The target is the bacterial tRNA threonylcarbamoyladenosine biosynthesis protein TsaE.

Target sequence: MGALESLNLHLRGADATRTLGERIAALLSPGDFVGLSGDLGAGKTTLVRSICEALGVPRERIASPTFAIVHPYEGGRLPVWHADLYRLGDEDELFETGFFELRESGGVLLVEWIERIPAAAPEEWLHVELRHVDEESREARIRGHGARGEALVRALRRPA

Starting nanobody, numbered sequentially along the chain: QVQLAESGGGLVQAGGSLRLSCAASGRTSSLAIMGWFRQAPGKERDFVAGILLRMGLTYYADSVKGRFTITRDNYKNTLYLQMDSLKPEDTAVYYCKGLLRLRGPGDFADVWGQGTLVTVSS

Modelled complex:
């Protein structure tokens, strides 16, 4: 037994990203960390919104990324911290935002552009890499890091 | 070093209210987060409510939203938990937790109080 805990998905059609977000949301527990990577337009923000909506966060509270690095989303079954690392230069800038304190809060972190600052990720996390394929489809490569990340991937392999 | 001391627990009827206090002493400027946890008999400690001190943001477990309110008196270094509309399932030992900044990025330590018992009778 040496297989990596990973899952590759072809997301076809307008609803496939939403369905993935619903599946992820159903599995999230306090303290979970979901890091998202992929180019602009790959579907990261759509997936974040789908996760938040499935957690019960009111739609009017889900903001588009702006100059604010971290957005708190309340109202769902779990506290959610949504971070977008695109505009940050390094770990020191990230530290000054209070991000590392959020990782200790027990809420769920959903972090876009995780590849910009790899040190932002904890030891245990779920990595969702999204890639644009064409106008109607995306690919998701989902990898689990640490025991909790691996458990999430195994759960995602099972039918909803 | 930081010390936390809870008070305000007791016996209350369902539907009633209690206010818990957590007095922080020592090097309280090191605190990044304060919060409340609870432990019912035979269960793990569960998160109740927290406050991120830098941002002033409060957040709650789903089971207590709309019933519990966390606040802080910065002058007295005291964290409060106002518990309204109490239910028998709220019965637990309530613990105050502090998250302390250490020297490096991402370097934190927990400090806990000794707990205060809340019993909600039907």
């Amino acid at each position: 037994m040496g297989a990596l805990e990973s899952l590759n998905l072809h997301l076809r059609g307008a609803d496939a990203t939403r369905t993935l977000g619903e599946r992820i949301a159903a599995l999230l527990s306090p303290g979970d960390f979901v890091g998202l990577s992929g180019d602009l337009g790959a579907g990261k923000t759509t997936l974040v919104r789908s996760i938040c909506e499935a957690l019960g966060v009111p739609r009017e509270r889900i903001a588009s990324p702006t100059f604010a690095i971290v957005h708190p989303y309340e109202g769902g079954r779990l506290p959610v911290w949504h971070a977008d690392l695109y505009r940050l230069g390094d770990e020191d800038e990230l530290f000054e935002t209070g991000f590392f304190e959020l990782r200790e809060s027990g809420g769920v972190l959903l972090v876009e552009w995780i590849e910009r600052i790899p040190a932002a990720a904890p030891e245990e996390w779920l990595h969702v890499e999204l890639r644009h394929v064409d106008e109607e489809s995306r690919e998701a490569r989902i990898r689990g890091h640490g025991a909790r990340g691996e458990a999430l991937v195994r759960a995602l392999r099972r039918p909803a | 070093q930081v010390q936390l001391a809870e008070s305000g627990g007791g016996l209350v009827q369902a539907g009633g209210s209690l206010r818990l206090s957590c007095a922080a002493s020592g090097r309280t400027s090191s605190l990044a987060i304060m919060g409340w946890f609870r432990q019912a008999p035979g269960k793990e400690r569960d998160f109740v409510a927290g406050i991120l001190l830098r941002m002033g943001l409060t957040y709650y477990a789903d089971s207590v939203k709309g019933r519990f309110t966390i606040t802080r008196d910065n002058y007295k270094n005291t964290l409060y938990l106002q518990m309204d509309s109490l239910k028998p399932e709220d019965t637990a030992v309530y613990y105050c937790k502090g998250l302390l900044r250490l020297r490096g990025p991402g370097d934190f330590a927990d400090v806990w109080g000794q707990g205060t018992l809340v019993t909600v009778s039907s």

Every structure and outcome here comes from a structure prediction model, and no binding was measured.

## Step 1: F108R

The binder's F108, in CDR3, packs against F100, E101 and E104 on a target helix. Compared with the starting design, F108R is predicted to reduce affinity sharply, and the model cannot place the variant with confidence. Arginine might seem suited to the glutamates, but the site probably needs a flat ring against F100 and the acidic side chains' carbon stems. The start remains the working design, the best so far.

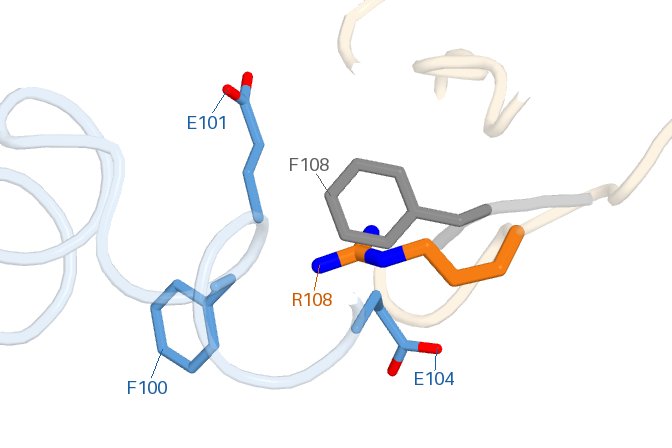
F108R laid onto the earlier pose beside target F100, E101 and E104, with the old side chain gray, the new one orange and target residues blue. Each close-up shows one of several predicted models, with close polar atoms joined by dashes; the text goes by what most predictions agree on, which may be fewer bonds.

## Step 2: R54W/L57R

In CDR2, R54 forms a salt bridge with target E101 and a hydrogen bond to the backbone of target E96, while L57 rests on target P72. For predicted binding, R54W/L57R is very harmful, leaving no reliable pose. The pair removes a charge from an acidic site and puts one on a nonpolar site, and either could be responsible.

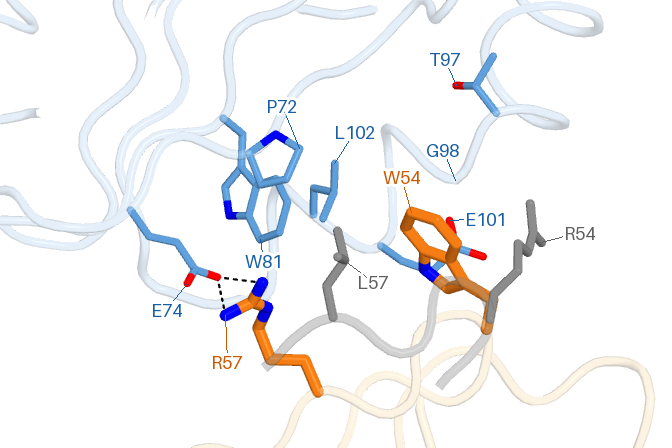
R54W/L57R with target P72, W81, E101 and nearby residues.

## Step 3: R54F/Y59N

R54F again replaces the partner of target E101. Y59N replaces a CDR2 tyrosine that lies against target P79, W81 and S105 and hydrogen-bonds to the S105 backbone. Together they produce much looser modelled binding, with an uncertain placement. Phenylalanine cannot form a salt bridge, and asparagine is probably too short to cover the tyrosine's patch.

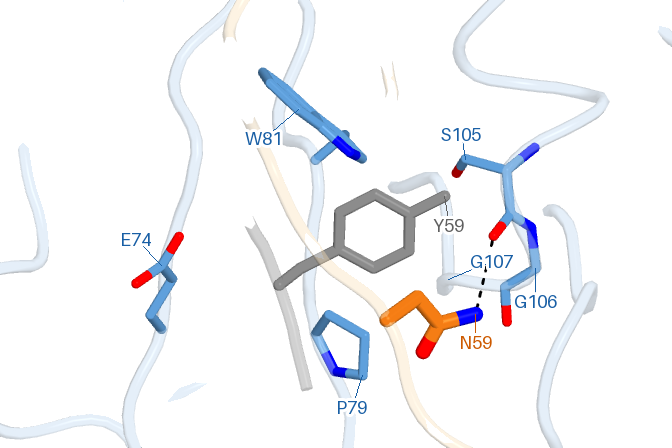
Y59N with target P79, W81, S105 and nearby residues.

## Step 4: F108Y

This substitution adds a hydroxyl to the binder ring that meets target F100, E101 and E104. F108Y is predicted to preserve affinity. Tyrosine packs against the same residues, which suggests that the ring does the work and the hydroxyl is merely accommodated. The working design keeps F108.

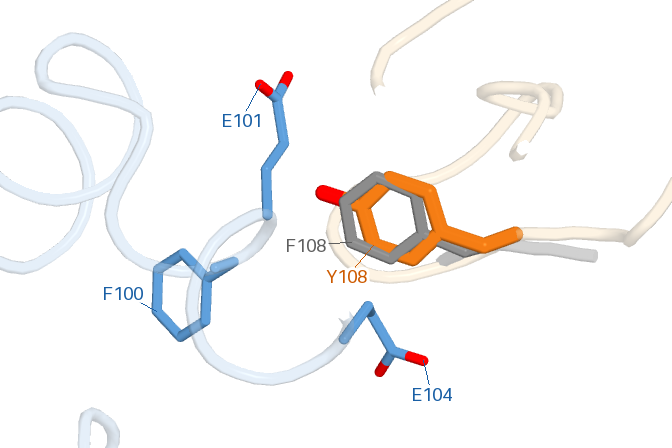
F108Y with target F100, E101 and E104.

## Step 5: T58S/P105Y

The binder's T58, in CDR2, only grazes target E74, and its P105, in CDR3, packs against target F95. For predicted binding, T58S/P105Y is beneficial. S58 stays marginal, while Y105 packs against target D92 and F95 and hydrogen-bonds to D92. Tyrosine offers a ring to the aromatic neighbour and a donor to the acidic one, making it the likelier contributor, though neither substitution is tested alone. Both enter the working design.

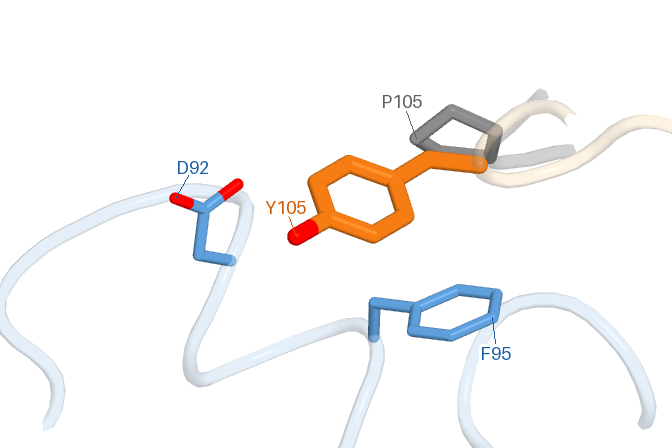
P105Y with target D92 and F95.

## Step 6: I33V/S58K

I33, in CDR1, packs against target S105, and the binder's S58 lies at the fringe near target E74. Relative to the working design, I33V/S58K produces far looser predicted binding, and no dependable complex emerges. Valine may leave a gap at the target helix, or lysine may fit poorly despite the nearby acid. The pair does not separate these possibilities.

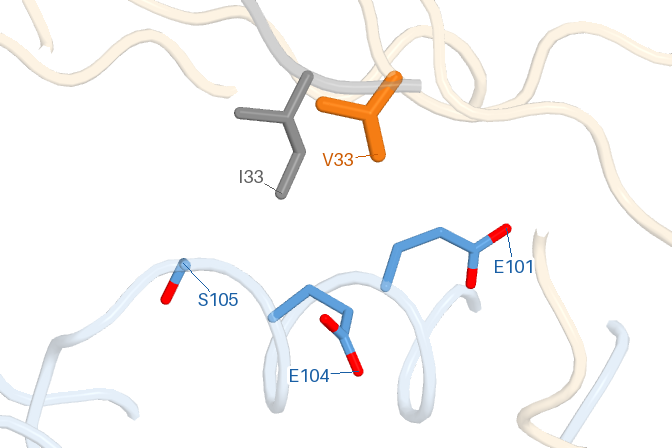
I33V with target E101, E104 and S105.

## Step 7: R54K

R54K exchanges one basic side chain for another where the binder contacts target E101 and the E96 backbone. It is predicted to leave affinity about the same. Lysine keeps the backbone hydrogen bond but loses the salt bridge, so that bridge appears dispensable. A long, positive hydrogen-bond donor may be enough in this acidic region. R54 stays.

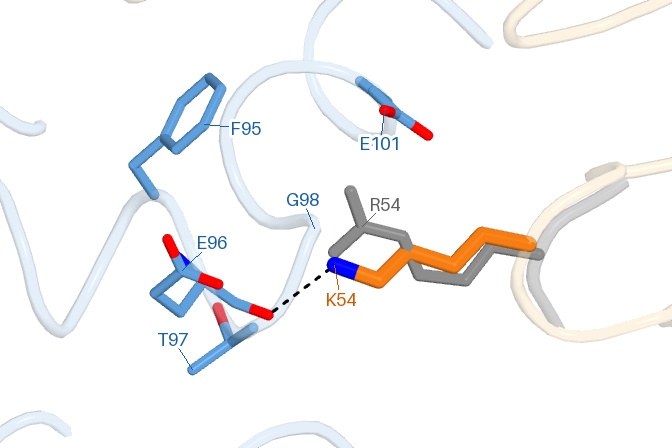
R54K with target E96, E101 and nearby residues.

## Step 8: L57N/F108L

The binder's L57 covers target P72, and its F108 covers target F100, E101 and E104. For modelled binding, L57N/F108L is severely harmful, and the pose becomes unreliable. Asparagine is a polar partner for a nonpolar proline, while leucine lacks the flat face that phenylalanine and tyrosine share. Both are plausible causes.

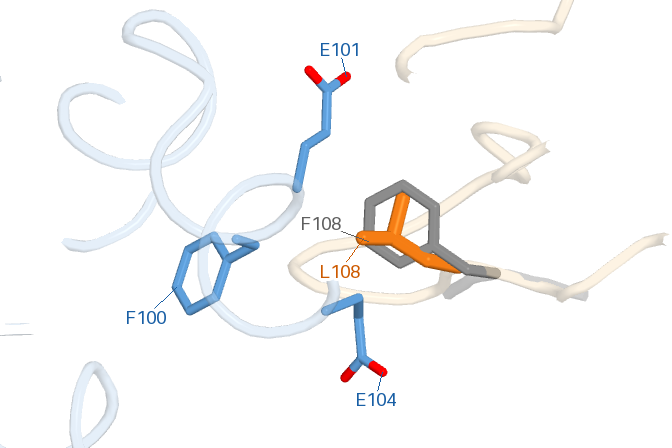
F108L with target F100, E101 and E104.

## Step 9: Y59R/Y105P

Y59R replaces the binder ring on target P79, W81 and S105, and Y105P restores the original proline in place of the ring on target D92 and F95. The pair produces much weaker predicted binding, with no trustworthy pose. Because the starting design docks with that proline, suspicion falls mainly on Y59R, whose flexible, charged side chain probably suits the largely nonpolar patch poorly.

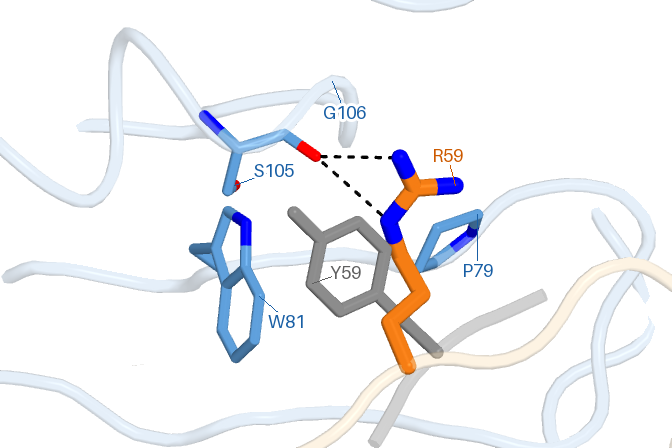
Y59R with target P79, W81, S105 and G106.

## Step 10: I33V/Y105S

I33V shortens the binder side chain against target S105, and Y105S removes the binder ring against target D92 and F95. This combination is predicted to reduce affinity greatly, and the model finds no convincing arrangement. Serine keeps a hydroxyl but probably lacks the reach for D92 and the surface for F95. I33V now appears in two large losses, though never by itself.

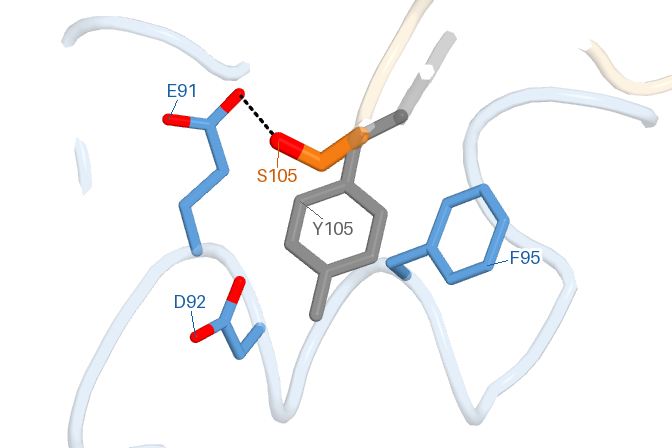
Y105S with target E91, D92 and F95.

## Step 11: A32Y/Y59W

The small A32, in CDR1, sits against target E101, while the binder's Y59 contacts target P79, W81 and S105. For predicted binding, A32Y/Y59W is strongly harmful, and the docking is uncertain. Both substitutions add bulk, so crowding is a reasonable guess. Tryptophan also lacks the hydroxyl with which tyrosine can bond to the target backbone.

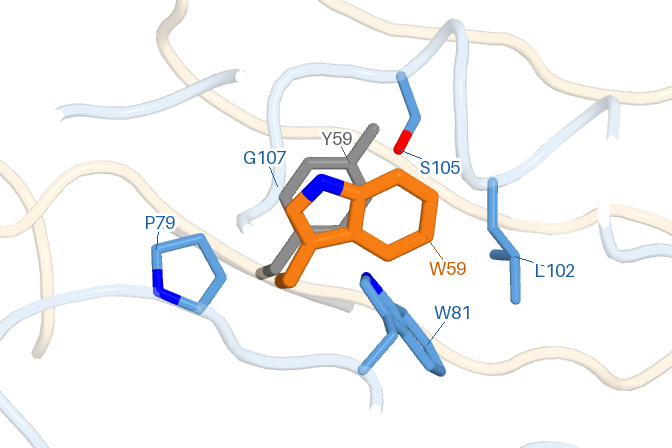
Y59W with target P79, W81, S105 and nearby residues.

## Step 12: I33E/R54N

The binder's I33 touches target S105, and its R54 engages target E101 and the E96 backbone. I33E/R54N produces far looser computed binding, without a credible pose. Adding an acid and removing a base makes the binder more negative opposite target E96, E101 and E104, so repulsion is likely. Lost packing or asparagine's shorter reach could also contribute.

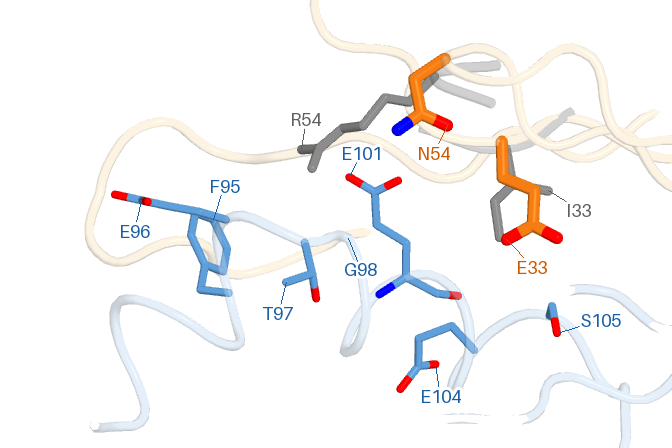
I33E/R54N laid onto the earlier pose, with target E96, E101, E104, S105 and nearby residues.

## Step 13: F108Y

F108Y returns, now in a binder carrying S58 and Y105, where F108 still packs against target F100, E101 and E104. It is again predicted to preserve affinity. Tyrosine retains the packing and this time hydrogen-bonds to the target's E101 backbone. The bond brings no evident gain, perhaps because it only offsets the cost of taking the hydroxyl out of water. F108 is retained.

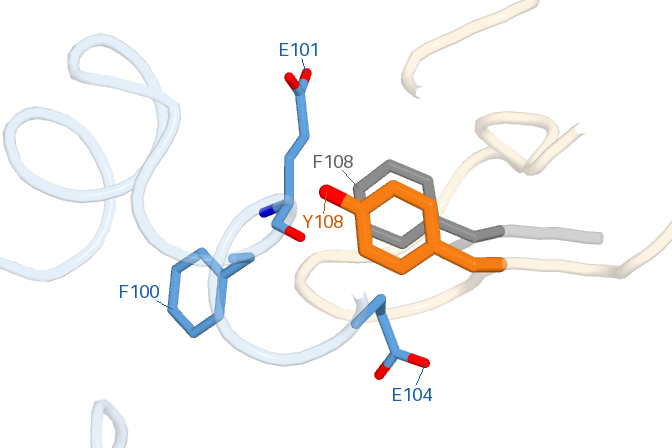
F108Y beside target F100, E101 and E104.

## Step 14: Y105H/F108G

Both substitutions fall in CDR3, where Y105 meets target D92 and F95 and F108 meets target F100, E101 and E104. For modelled binding, Y105H/F108G is highly damaging, and the binder cannot be confidently positioned. Glycine removes the side chain at 108 and may loosen the loop, which could suffice to explain the loss. Histidine at 105 therefore cannot be judged.

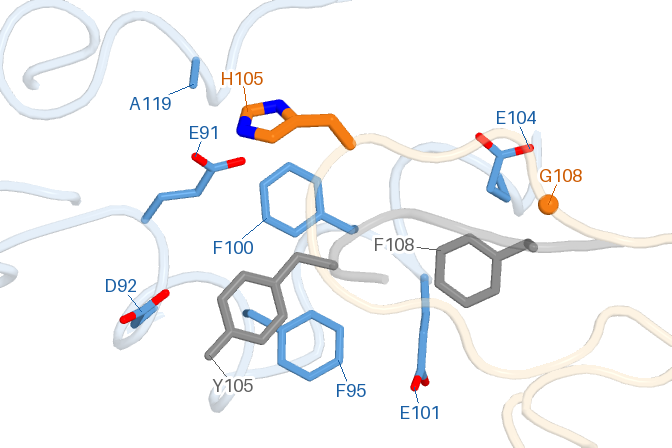
Y105H/F108G laid onto the earlier pose, with target D92, F95, F100, E101, E104 and nearby residues.

## Step 15: M55L/L57F

In CDR2, M55 packs against target L102 and L57 against target P72. Compared with the working design, M55L/L57F produces tighter predicted binding. L55 keeps the L102 contact, and F57 reaches target W81 as well as P72. The binder's I33 also gains contact with target E104, and its L52 with target E101. The larger ring probably fills the nonpolar patch better, although the leucine may share the credit. Both are carried forward.

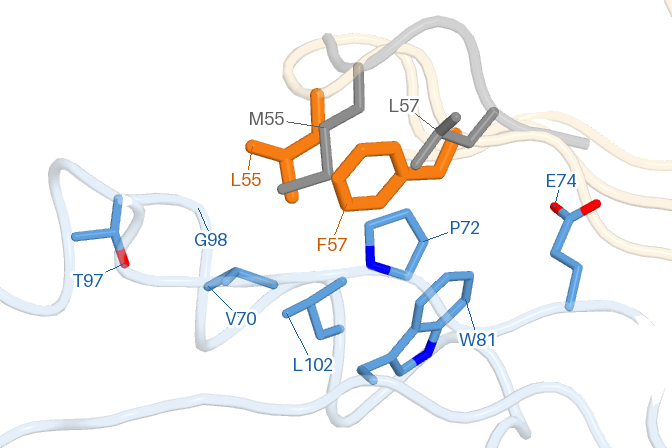
M55L/L57F with target P72, W81, L102 and nearby residues.

## Step 16: L99V

The binder's L99, in CDR3, packs against target E104. L99V is predicted to enhance affinity and joins the working design. Valine itself hardly reaches E104. Elsewhere, the binder's F57 gains contact with target L102, and its framework K65 hydrogen-bonds to the target's G75 backbone. Less favorably, binder R54 loses contact with target G98, and binder D110 comes close to the like-charged E104. The smaller side chain may let the nanobody settle differently, but these mixed changes do not clearly explain the gain.

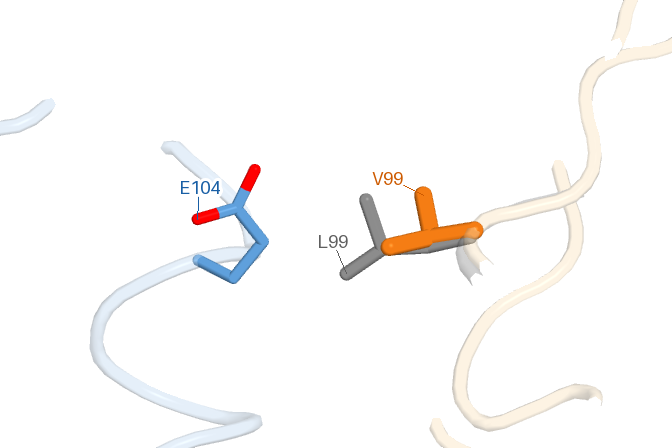
L99V with target E104.

## What the predictions favor

The best design carries M55L/L57F/T58S/L99V/P105Y. It has a confidently modelled interface and is predicted to bind far better than the start.

Final sequence: QVQLAESGGGLVQAGGSLRLSCAASGRTSSLAIMGWFRQAPGKERDFVAGILLRLGFSYYADSVKGRFTITRDNYKNTLYLQMDSLKPEDTAVYYCKGVLRLRGYGDFADVWGQGTLVTVSS

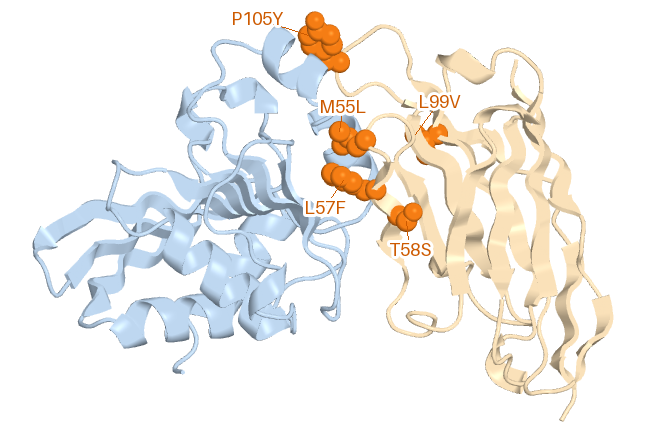
The final complex, with the target pale blue, the binder pale orange and side chains that differ from the start as orange spheres.

The predictions favor aromatic rings at binder positions 105 and 108, against the target's helical surface. At 108, phenylalanine and tyrosine serve equally over target F100, E101 and E104, and arginine is the clearest thing to avoid, since it causes a large predicted loss alone. At 105, tyrosine packs against target E91, D92, F95 and F100 in the final model and hydrogen-bonds to D92.

The target's nonpolar patch of P72, P79, W81 and L102 favors hydrophobic CDR2 side chains: L52, L55, F57 and Y59, the last also bonding to the backbone of target S105. Every variant with a polar or charged residue at 57, or any replacement at 59, fares much worse, though each carries a second substitution.

Near target E101, the models favor a long basic residue at binder position 54, either arginine or lysine. In the final design, R54 and the binder's untested R101 both form salt bridges with that glutamate, while K65 bonds to the target backbone at G75 and G76. Valine is preferred to leucine at binder position 99. A32 and I33 are best kept, and added bulk or negative charge there avoided, although that evidence comes only from paired substitutions.